# Editing a minibinder against a Mesorhizobium META domain protein

The target is a META domain-containing protein from an unclassified Mesorhizobium, and the sequence used here may be just one domain of it. The binding site combines the exposed edge of a strand, its flanking loops and one face of a neighboring helix.

Target sequence: MQARITVDDKLLFISDMRHQVDPLADVPQTIMLKMVSPSAEPTASIFDQLWLVDYVDGIGAIAAPQATFRVSEAGKAGGSGPCNTYFATAKLDGQTIVIRDIGSTYKACAPEVMAEEKALFDALAKAASYRVEAGKLIISDKDDREILRFSAAS

Starting minibinder, 82 residues: SLEDLEILIPPFDDDRQRLKARSRDRRLLRRLADRLRAAGLGEVEAPPDSVIWVFPKRDGEGNGFSRVRDLLDAFFAEVRAQ

Folding the sequences together gives this model.
Amino acid sequence: MQARITVDDKLLFISDMRHQVDPLADVPQTIMLKMVSPSAEPTASIFDQLWLVDYVDGIGAIAAPQATFRVSEAGKAGGSGPCNTYFATAKLDGQTIVIRDIGSTYKACAPEVMAEEKALFDALAKAASYRVEAGKLIISDKDDREILRFSAAS
Amino acid sequence: SLEDLEILIPPFDDDRQRLKARSRDRRLLRRLADRLRAAGLGEVEAPPDSVIWVFPKRDGEGNGFSRVRDLLDAFFAEVRAQ
Repeated sequence: MQARITVDDKLLFISDMRHQVDPLADVPQTIMLKMVSPSAEPTASIFDQLWLVDYVDGIGAIAAPQATFRVSEAGKAGGSGPCNTYFATAKLDGQTIVIRDIGSTYKACAPEVMAEEKALFDALAKAASYRVEAGKLIISDKDDREILRFSAAS
Repeated sequence: SLEDLEILIPPFDDDRQRLKARSRDRRLLRRLADRLRAAGLGEVEAPPDSVIWVFPKRDGEGNGFSRVRDLLDAFFAEVRAQ
């Protein structure tokens, strides 16, 4: 990597500066992609993140109580609904998400909380695609309508 | 009372789900079992301390899980009204 006649700190970030273990030399494309990634907040993964439900189709914006959602790379999904605990199987491939086999405990909370919980489970069953943007998870149905929105809990 | 009634709705196999209920209130369990039998969607077993119901995930028009939740909502409302 050679330095350029520009501002040195900018060049150092571009040139690899760190040439990593062998501070030098040849860098795999995977490492180069990391080096040129924006310095802004990195794109968060959908996996192994606690997501707080902000919006549910049929209900609207949710302030409290907030349901939760988490999914692992192995496809185990679940959380709080917020009344009952729920679990499901999720299959993710690229931007596709399909959520099946939704099960839960059942206890009765206040009617409006039960309505929120049912709407969440109905929306999850319709999930077709997702995206993660700036700490938000957005799930859409097969017609590309946004049916769920979440914020990262951490 | 309804507070002693523990209900779980897990999967059963590729095409069916299961409802499992336990309670020390055996009269409440019998009411639940009778209501599930009246729904006519699947098999109900009622051992002394539990109710087990196996029902289809889909029946052509709908989501079996969602229907069972509607049934349970109605059951809880009925019991509370008495």

The binder's first strand pairs with that edge, its Ile7 and Ile9 making backbone hydrogen bonds to target Tyr106 and Ser104. From the binder's second helix, Phe65 lies against target Ile102, Gly103, Ser104 and Phe121, while Arg69, Leu72, Asp73 and Phe76 gather around target Tyr106.

Each step edits the running best and is compared with it. All structures and binding outcomes here are computed predictions, not measurements.

## What do Pro10Lys, Pro47Tyr and Phe76Tyr do?

Together they improve predicted binding. In the binder's first strand, Pro10 only grazes target Phe87, whereas Lys10 rests against it, plausibly using the hydrocarbon part of its long side chain. Tyr76 keeps the phenylalanine's contacts with target Tyr106 and Ala108, and position 47, in the third strand, makes no lasting contact either way. The credit can't be divided, and all three edits carry forward.

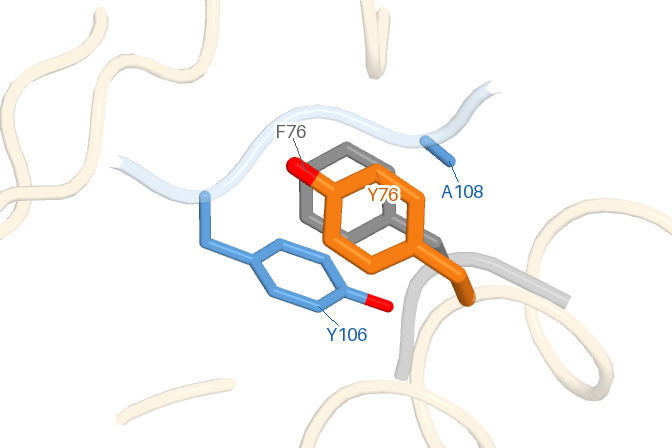
Phe76Tyr beside target Tyr106 and Ala108, with the old side chain gray, the new one orange and target residues blue. The close-ups each come from a single predicted structure, whose polar contacts are dashed; the text counts only contacts that most of the models share.

## How do Leu8Tyr, Arg22Tyr and Asp70Ser fare?

This variant underperforms in silico and is set aside. Binder Leu8 lightly touches target Ser104 and Thr105, while the larger Tyr8 meets target Phe13, Ile14 and Thr105. Tyr22, in the second strand, gains a contact with target Lys10. Meanwhile, Ser70 gives up the aspartate's salt bridge to target Lys118. The new aromatic contacts evidently aren't enough to make the set pay.

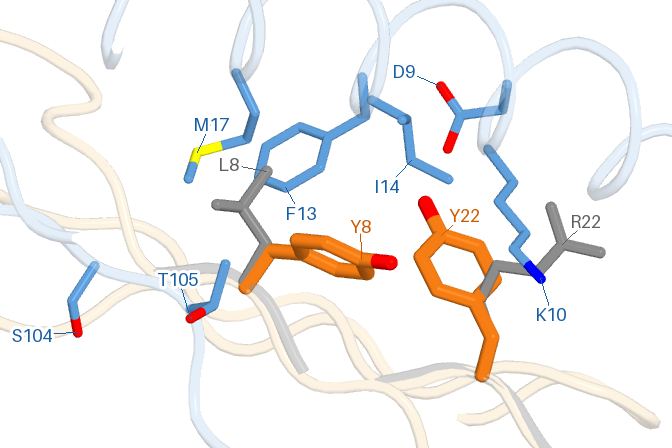
Leu8Tyr and Arg22Tyr near target Lys10, Phe13, Ile14 and Thr105, with the old binder laid onto the new pose.

## What comes of Ile9Leu, Phe65Leu and Arg69Gly?

Predicted binding is sharply reduced, so the running best stands. Binder Arg69 lies against target Tyr106 and Phe121 and forms a salt bridge with Glu117. Glycine, lacking a side chain, loses nearly all of that. Leu65 still reaches target Phe121 but no longer Ile102 or Gly103, and the pose shifts. Since Leu9 keeps its backbone bond, the two helix edits are the likelier cause.

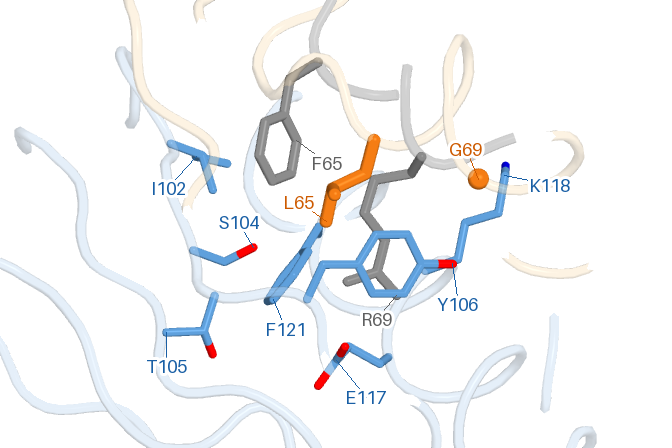
Arg69Gly and Phe65Leu with target Ile102, Tyr106, Glu117 and Phe121.

## Do Gln17Met and Asn63Arg change anything?

The pair is predicted to bind more tightly and joins the running best. In the loop before the binder's second helix, Asn63 just brushes target Ala125. The longer, positively charged Arg63 settles against it and forms a salt bridge with target Asp122. In the second strand, Met17 gives up glutamine's hydrogen bond to the backbone of target Ile102. The salt bridge is a plausible benefit, though neither edit is tested alone.

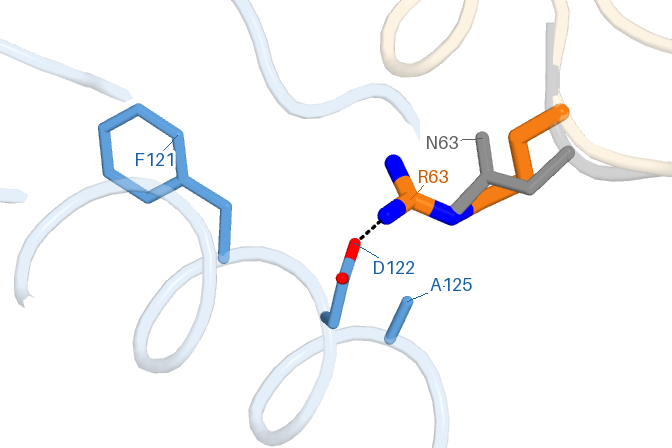
Asn63Arg with target Phe121, Asp122 and Ala125.

## What happens with Ile7Ala, Ile9Leu and Tyr76Ile?

By the model, this design is far less likely to bind, and it is dropped. The strand's backbone bonds survive, but Ala7 lacks the isoleucine's packing against target Tyr106. Ile76 keeps Tyr106 while trading target Ala108 for Met114, and binder Arg63 loses its salt bridge. Strand pairing alone seems insufficient without the side chains around it.

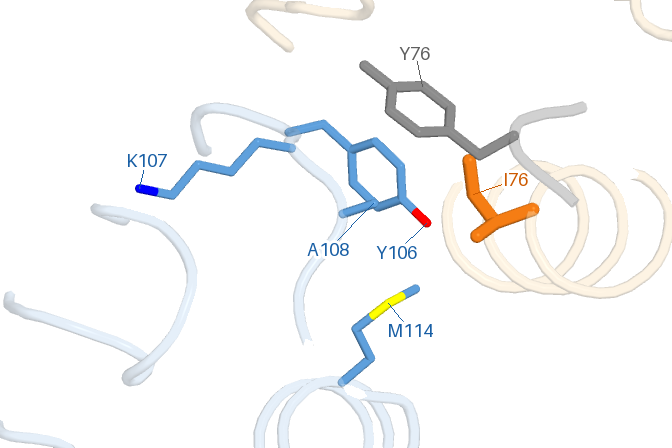
Tyr76Ile among target Tyr106, Lys107, Ala108 and Met114.

## Where do Ala39Ser and Ser50Ala lead?

They lead to much weaker predicted binding and are not kept. Position 39 is in the binder's first helix and position 50 in its fourth strand, and neither holds a contact with the target before or after. Elsewhere, binder Arg63 and Phe65 lose some packing while Arg69 and Tyr76 gain contacts. These changes don't explain so large a drop.

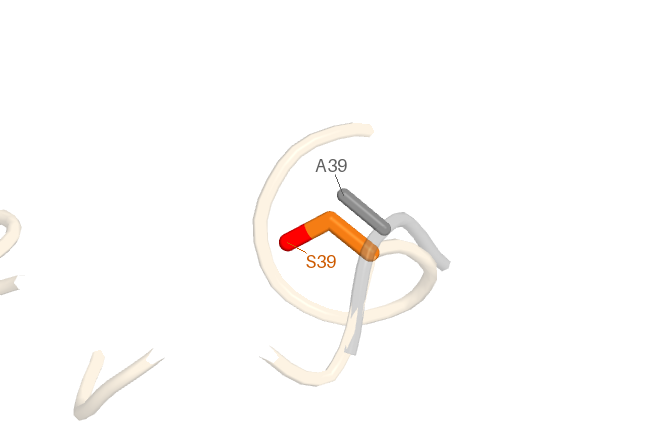
Ala39Ser, with no target residue near enough to draw.

## What is the effect of Leu8Ala, Phe65Leu and Arg69Gln?

Predicted binding is reduced, and the running best stays. Ala8 loses the leucine's packing against target Phe87 and Thr105, and Leu65 loses target Ser104. Neutral Gln69 touches target Tyr106 and Lys118 but cannot replace the salt bridge to Glu117. The binder also shifts, separating its Arg63 from target Asp122 and Ala125. These smaller side chains probably fill the site less well.

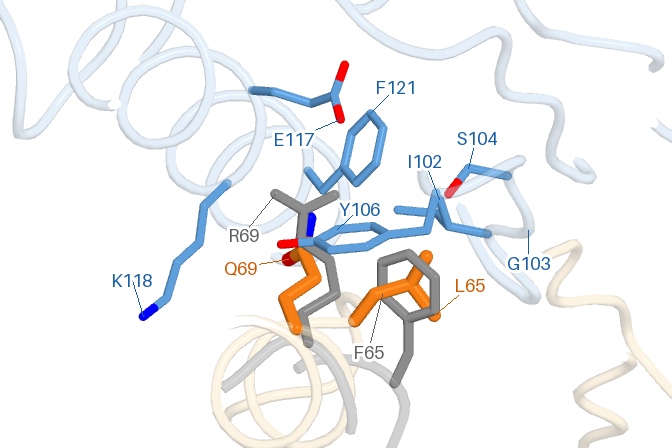
Arg69Gln and Phe65Leu near target Ile102, Tyr106, Glu117 and Phe121, with the old binder laid onto the new pose.

## How about Asp13Ser, Ala39Ser, Trp53Phe and Asp70Gln?

This set outperforms the running best in silico, and all four edits carry forward. Binder positions 13, 39 and 53, in the first strand, first helix and fourth strand, have no stable target contact before or after. Gln70 loses the salt bridge to target Lys118, and binder Ser66 loses its hydrogen bond to the same lysine. The contacts don't account for the gain, but they suggest that bonds to Lys118 are dispensable. Ala39Ser has now appeared in both a losing and a winning set, so its own effect is unclear.

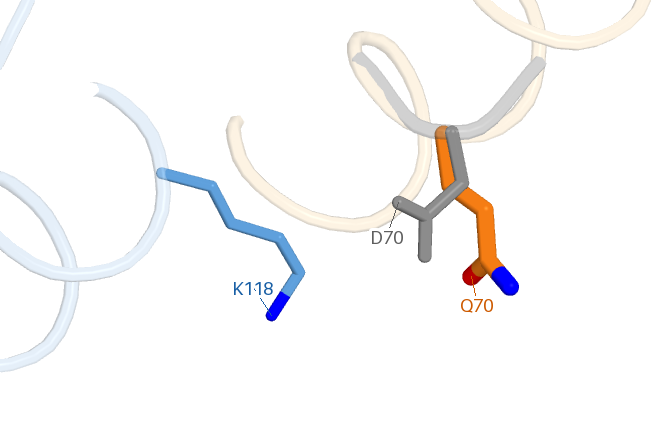
Asp70Gln beside target Lys118.

## What follows from Pro11Tyr, Lys57Met, Arg63Glu and Tyr76Phe?

The variant is predicted to bind far more weakly and is discarded. The model can't place it reliably, so only the old contacts offer clues. Binder Pro11 and Lys57 both rest on target Asp101, with the lysine forming a salt bridge that methionine cannot. Glu63 would bring a negative charge toward target Asp122. Lost charge pairing is a reasonable suspect, while Phe76 merely restores the starting residue.

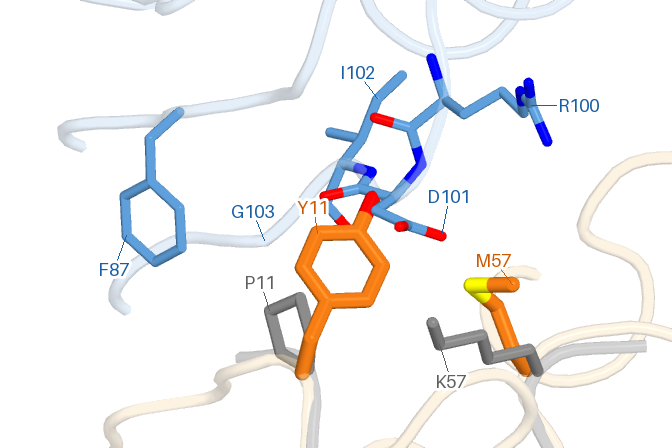
Pro11Tyr and Lys57Met near target Phe87, Arg100 and Asp101, laid onto the earlier design's pose.

## How do Ile7Val, Phe65Ile and Arg69Lys compare?

They underperform by a wide margin in silico and are left behind. Val7 keeps the isoleucine's contacts, but Ile65 loses the phenylalanine's whole patch. Lys69 retains target Tyr106 without Glu117 or Phe121. Preserving hydrophobicity and charge is apparently not enough here, perhaps because the flat ring and arginine's longer, forked tip fit in ways their substitutes can't.

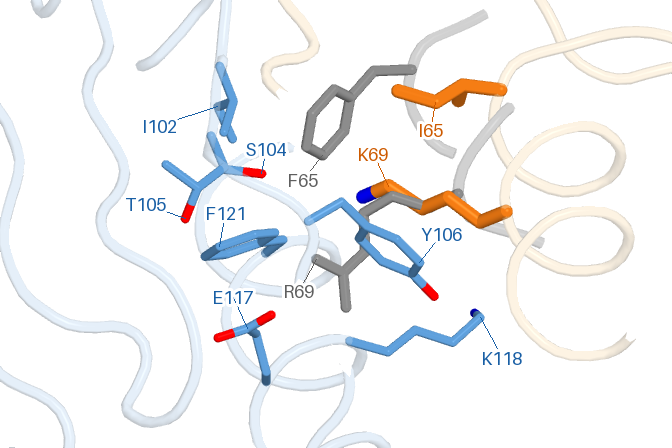
Arg69Lys and Phe65Ile with target Ile102, Tyr106, Glu117 and Phe121.

## What do Phe65His and Asp73Trp bring?

Predicted binding falls steeply, and neither edit is kept. His65 hydrogen bonds to the backbone of target Ile102 but loses Gly103, Ser104 and Phe121. Bulky Trp73 gives up the aspartate's side-chain hydrogen bond to target Tyr106 and leans on Met114, Ala115 and Lys118. Binder Arg69 also stops packing against Tyr106. The new contacts appear to come at the expense of more useful ones.

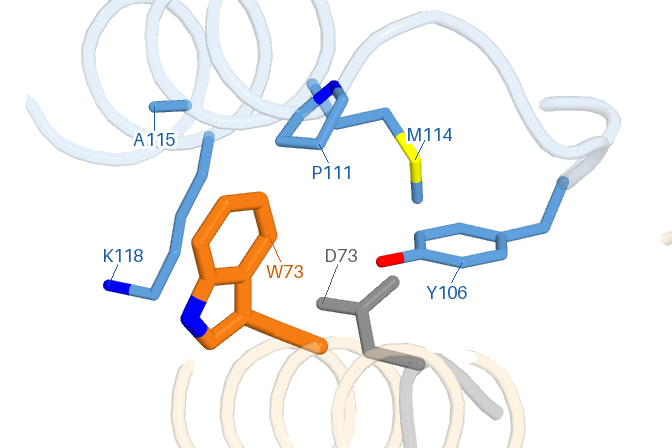
Asp73Trp with target Tyr106, Met114, Ala115 and Lys118.

## What about Lys57Arg, Arg69Met and Tyr76Leu?

The model rates this variant much less likely to bind, and the running best holds. No trustworthy pose emerges. Arg57 keeps the loop's positive charge, but Met69 has none to offer target Glu117, and Leu76 removes the ring that lies against target Tyr106 and Ala108. Either helix edit could be costly.

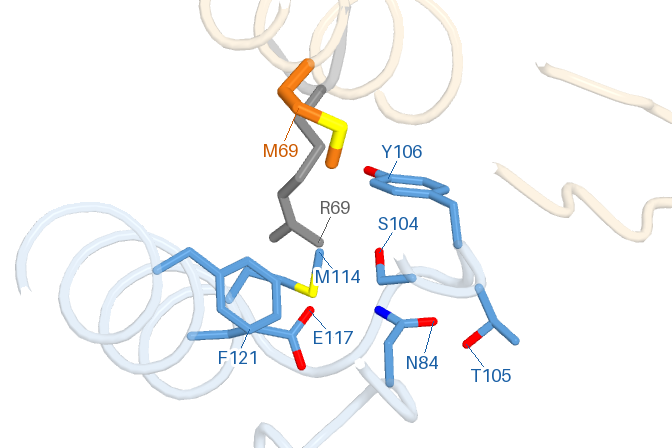
Arg69Met near target Tyr106, Glu117 and Phe121, laid onto the earlier design's pose.

## How do Pro11Arg, Lys57Arg, Leu72Phe and Arg80Met turn out?

Predicted binding is greatly reduced, and the set is rejected. With the binder's placement uncertain, any explanation is tentative. Arginines at 11 and 57 might crowd and repel each other near target Asp101, and Phe72 may be too large where leucine meets target Tyr106. Binder Arg80, late in the second helix, has only a faint contact with target Ala108 to lose.

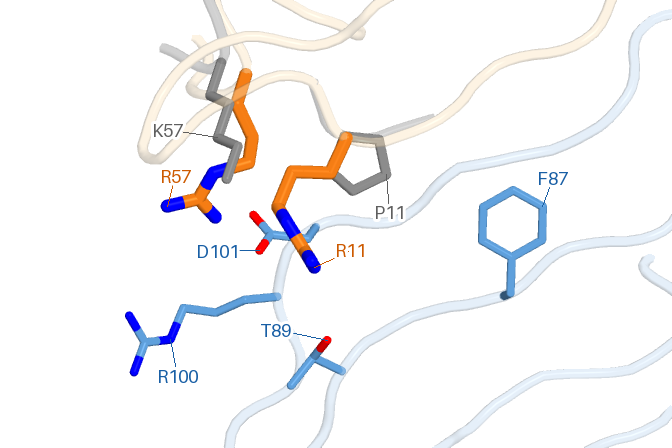
Pro11Arg and Lys57Arg near target Phe87, Arg100 and Asp101, laid onto the earlier design's pose.

## Do Ser66Lys and Arg80Gln make a difference?

Predicted binding is essentially unchanged, so the running best stays. In the binder's second helix, Ser66 hardly reaches target Asp122, while Lys66 forms a salt bridge with it. However, binder Arg63 loses its own bridge to that aspartate, so one pairing may simply replace the other. Gln80 skims target Ala108 as the arginine does.

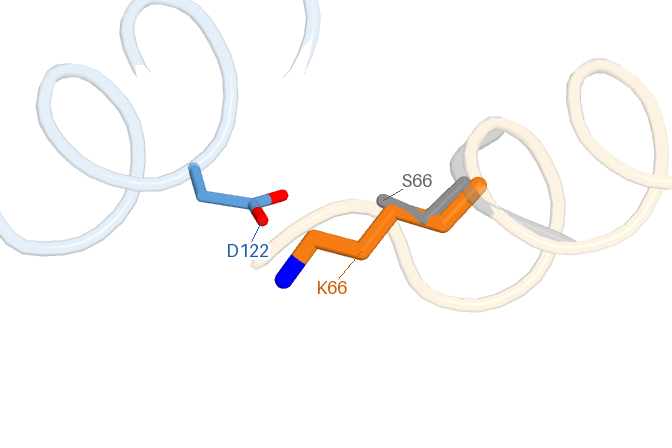
Ser66Lys beside target Asp122.

## What results from Met17Ile and Arg63Gln?

The pair is predicted to bind more weakly and is not adopted. Ile17 loses the methionine's light touch on target Ile102 and Gly103, and Gln63 loses both Asp122 and Ala125. Unlike in the previous step, no replacement salt bridge appears, which supports the idea that a positive charge near target Asp122 helps.

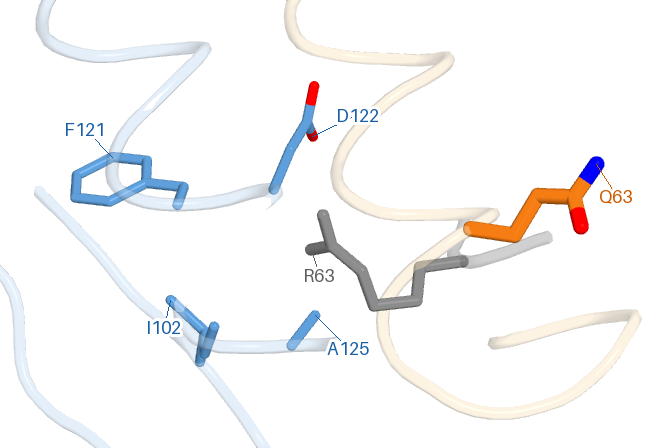
Arg63Gln with target Phe121, Asp122 and Ala125.

## How does the design respond to Leu8Asp and Tyr76Leu?

It underperforms heavily in silico, and both edits are dropped. The model finds no dependable pose. Asp8 would put a charge where leucine covers target Phe87 and Thr105, and burying a charge without a partner is usually expensive. Leu76 also removes the ring beside target Tyr106, so the blame may be shared.

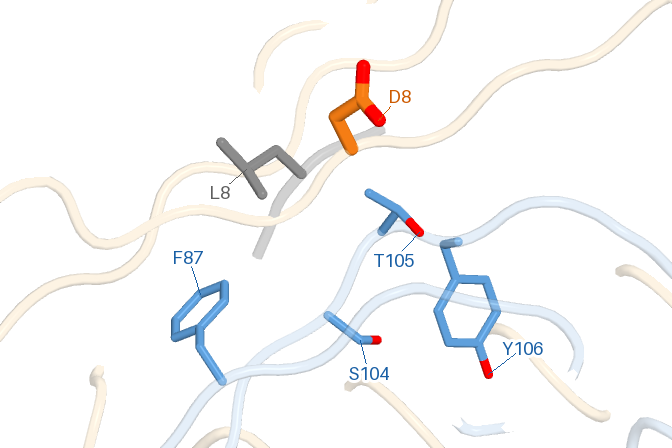
Leu8Asp near target Phe87 and Thr105, laid onto the earlier design's pose.

## What do Ile9Leu, Lys57His, Phe65Asn and Tyr76Met add up to?

Far weaker binding is predicted, leaving the running best in place. The pose is too uncertain to read new contacts. Small, polar Asn65 seems a poor match for target Ile102 and Phe121, and mostly neutral His57 is a doubtful partner for Asp101. Met76 gives up an aromatic ring, and leucine at 9 generally favors strands less than isoleucine does.

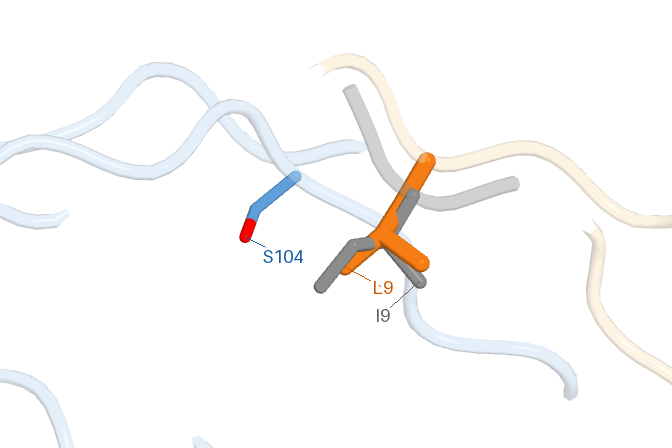
Ile9Leu beside target Ser104, laid onto the earlier design's pose.

## Where do Phe65Tyr and Leu72Ile leave the design?

It is much less likely to bind, by the model, and the edits are not kept. Like histidine earlier, Tyr65 hydrogen bonds to the backbone of target Ile102 and loses Gly103, Ser104 and Phe121. Ile72 still meets target Tyr106, but binder Arg63 loses its contacts. A polar group on the ring at 65 may draw it out of its nonpolar seat, though Leu72Ile could contribute.

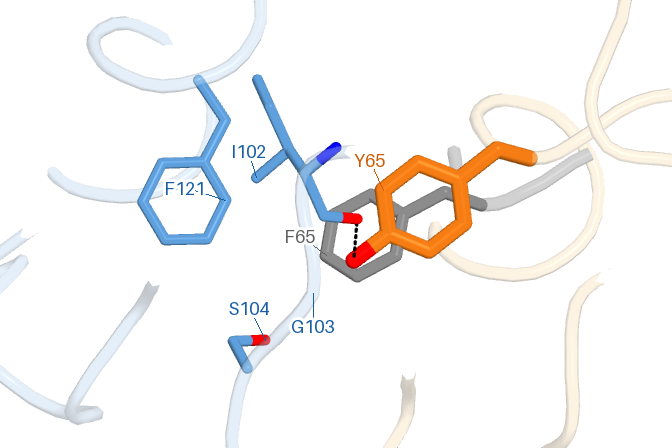
Phe65Tyr with target Ile102, Gly103, Ser104 and Phe121.

## How do Ile9Thr, Arg69Leu and Tyr76Trp perform?

They strongly reduce predicted binding and are discarded. The model can't settle on a pose. Thr9 could in principle keep the backbone bond to target Ser104, but Leu69 cannot form a salt bridge with Glu117, and Trp76 may be too bulky beside target Tyr106 and Ala108.

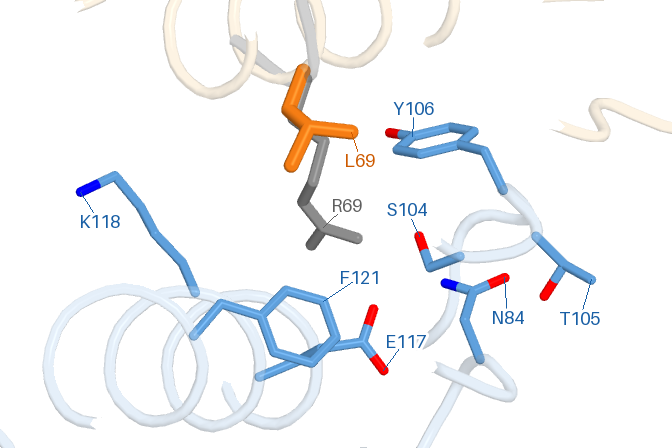
Arg69Leu near target Tyr106, Glu117 and Phe121, laid onto the earlier design's pose.

## The resulting design

The overall best carries Pro10Lys, Asp13Ser, Gln17Met, Ala39Ser, Pro47Tyr, Trp53Phe, Asn63Arg, Asp70Gln and Phe76Tyr. It is predicted to bind far more tightly than the start, and its interface is modeled with confidence.

Final sequence: SLEDLEILIKPFSDDRMRLKARSRDRRLLRRLADRLRASGLGEVEAYPDSVIFVFPKRDGEGRGFSRVRQLLDAFYAEVRAQ

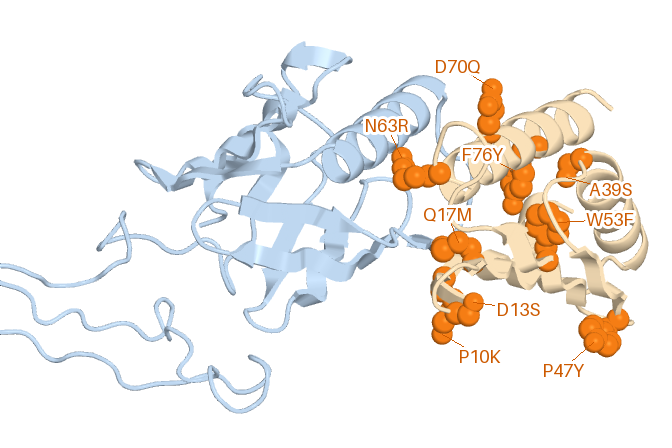
The whole final complex, with the target pale blue, the binder pale orange and side chains that differ from the start as orange spheres.

## What this target wants from a binder

The predictions favor a strand that pairs with target Ser104 and Tyr106 through binder Ile9 and Ile7, with Leu8 and Lys10 covering target Phe87. They also favor enclosing target Tyr106 with binder Ile7, Arg69, Leu72, a hydrogen-bonding Asp73 and a tyrosine-sized ring at 76.

In the helix, the model prefers phenylalanine at 65, against target Ile102 and Phe121, and arginine at 69, where it both packs and pairs with target Glu117. Every variant that replaces either underperforms, although always alongside other edits. At the rim, it favors positive side chains facing target Asp101 and Asp122, supplied here by binder Lys57 and Arg63, while a salt bridge to target Lys118 looks optional.

The predictions argue against polar or aliphatic substitutes at binder position 65, shorter or neutral ones at 69, shrinking 7 or 8, an acid at 8 or 63, and extra bulk at 72, 73 or 76.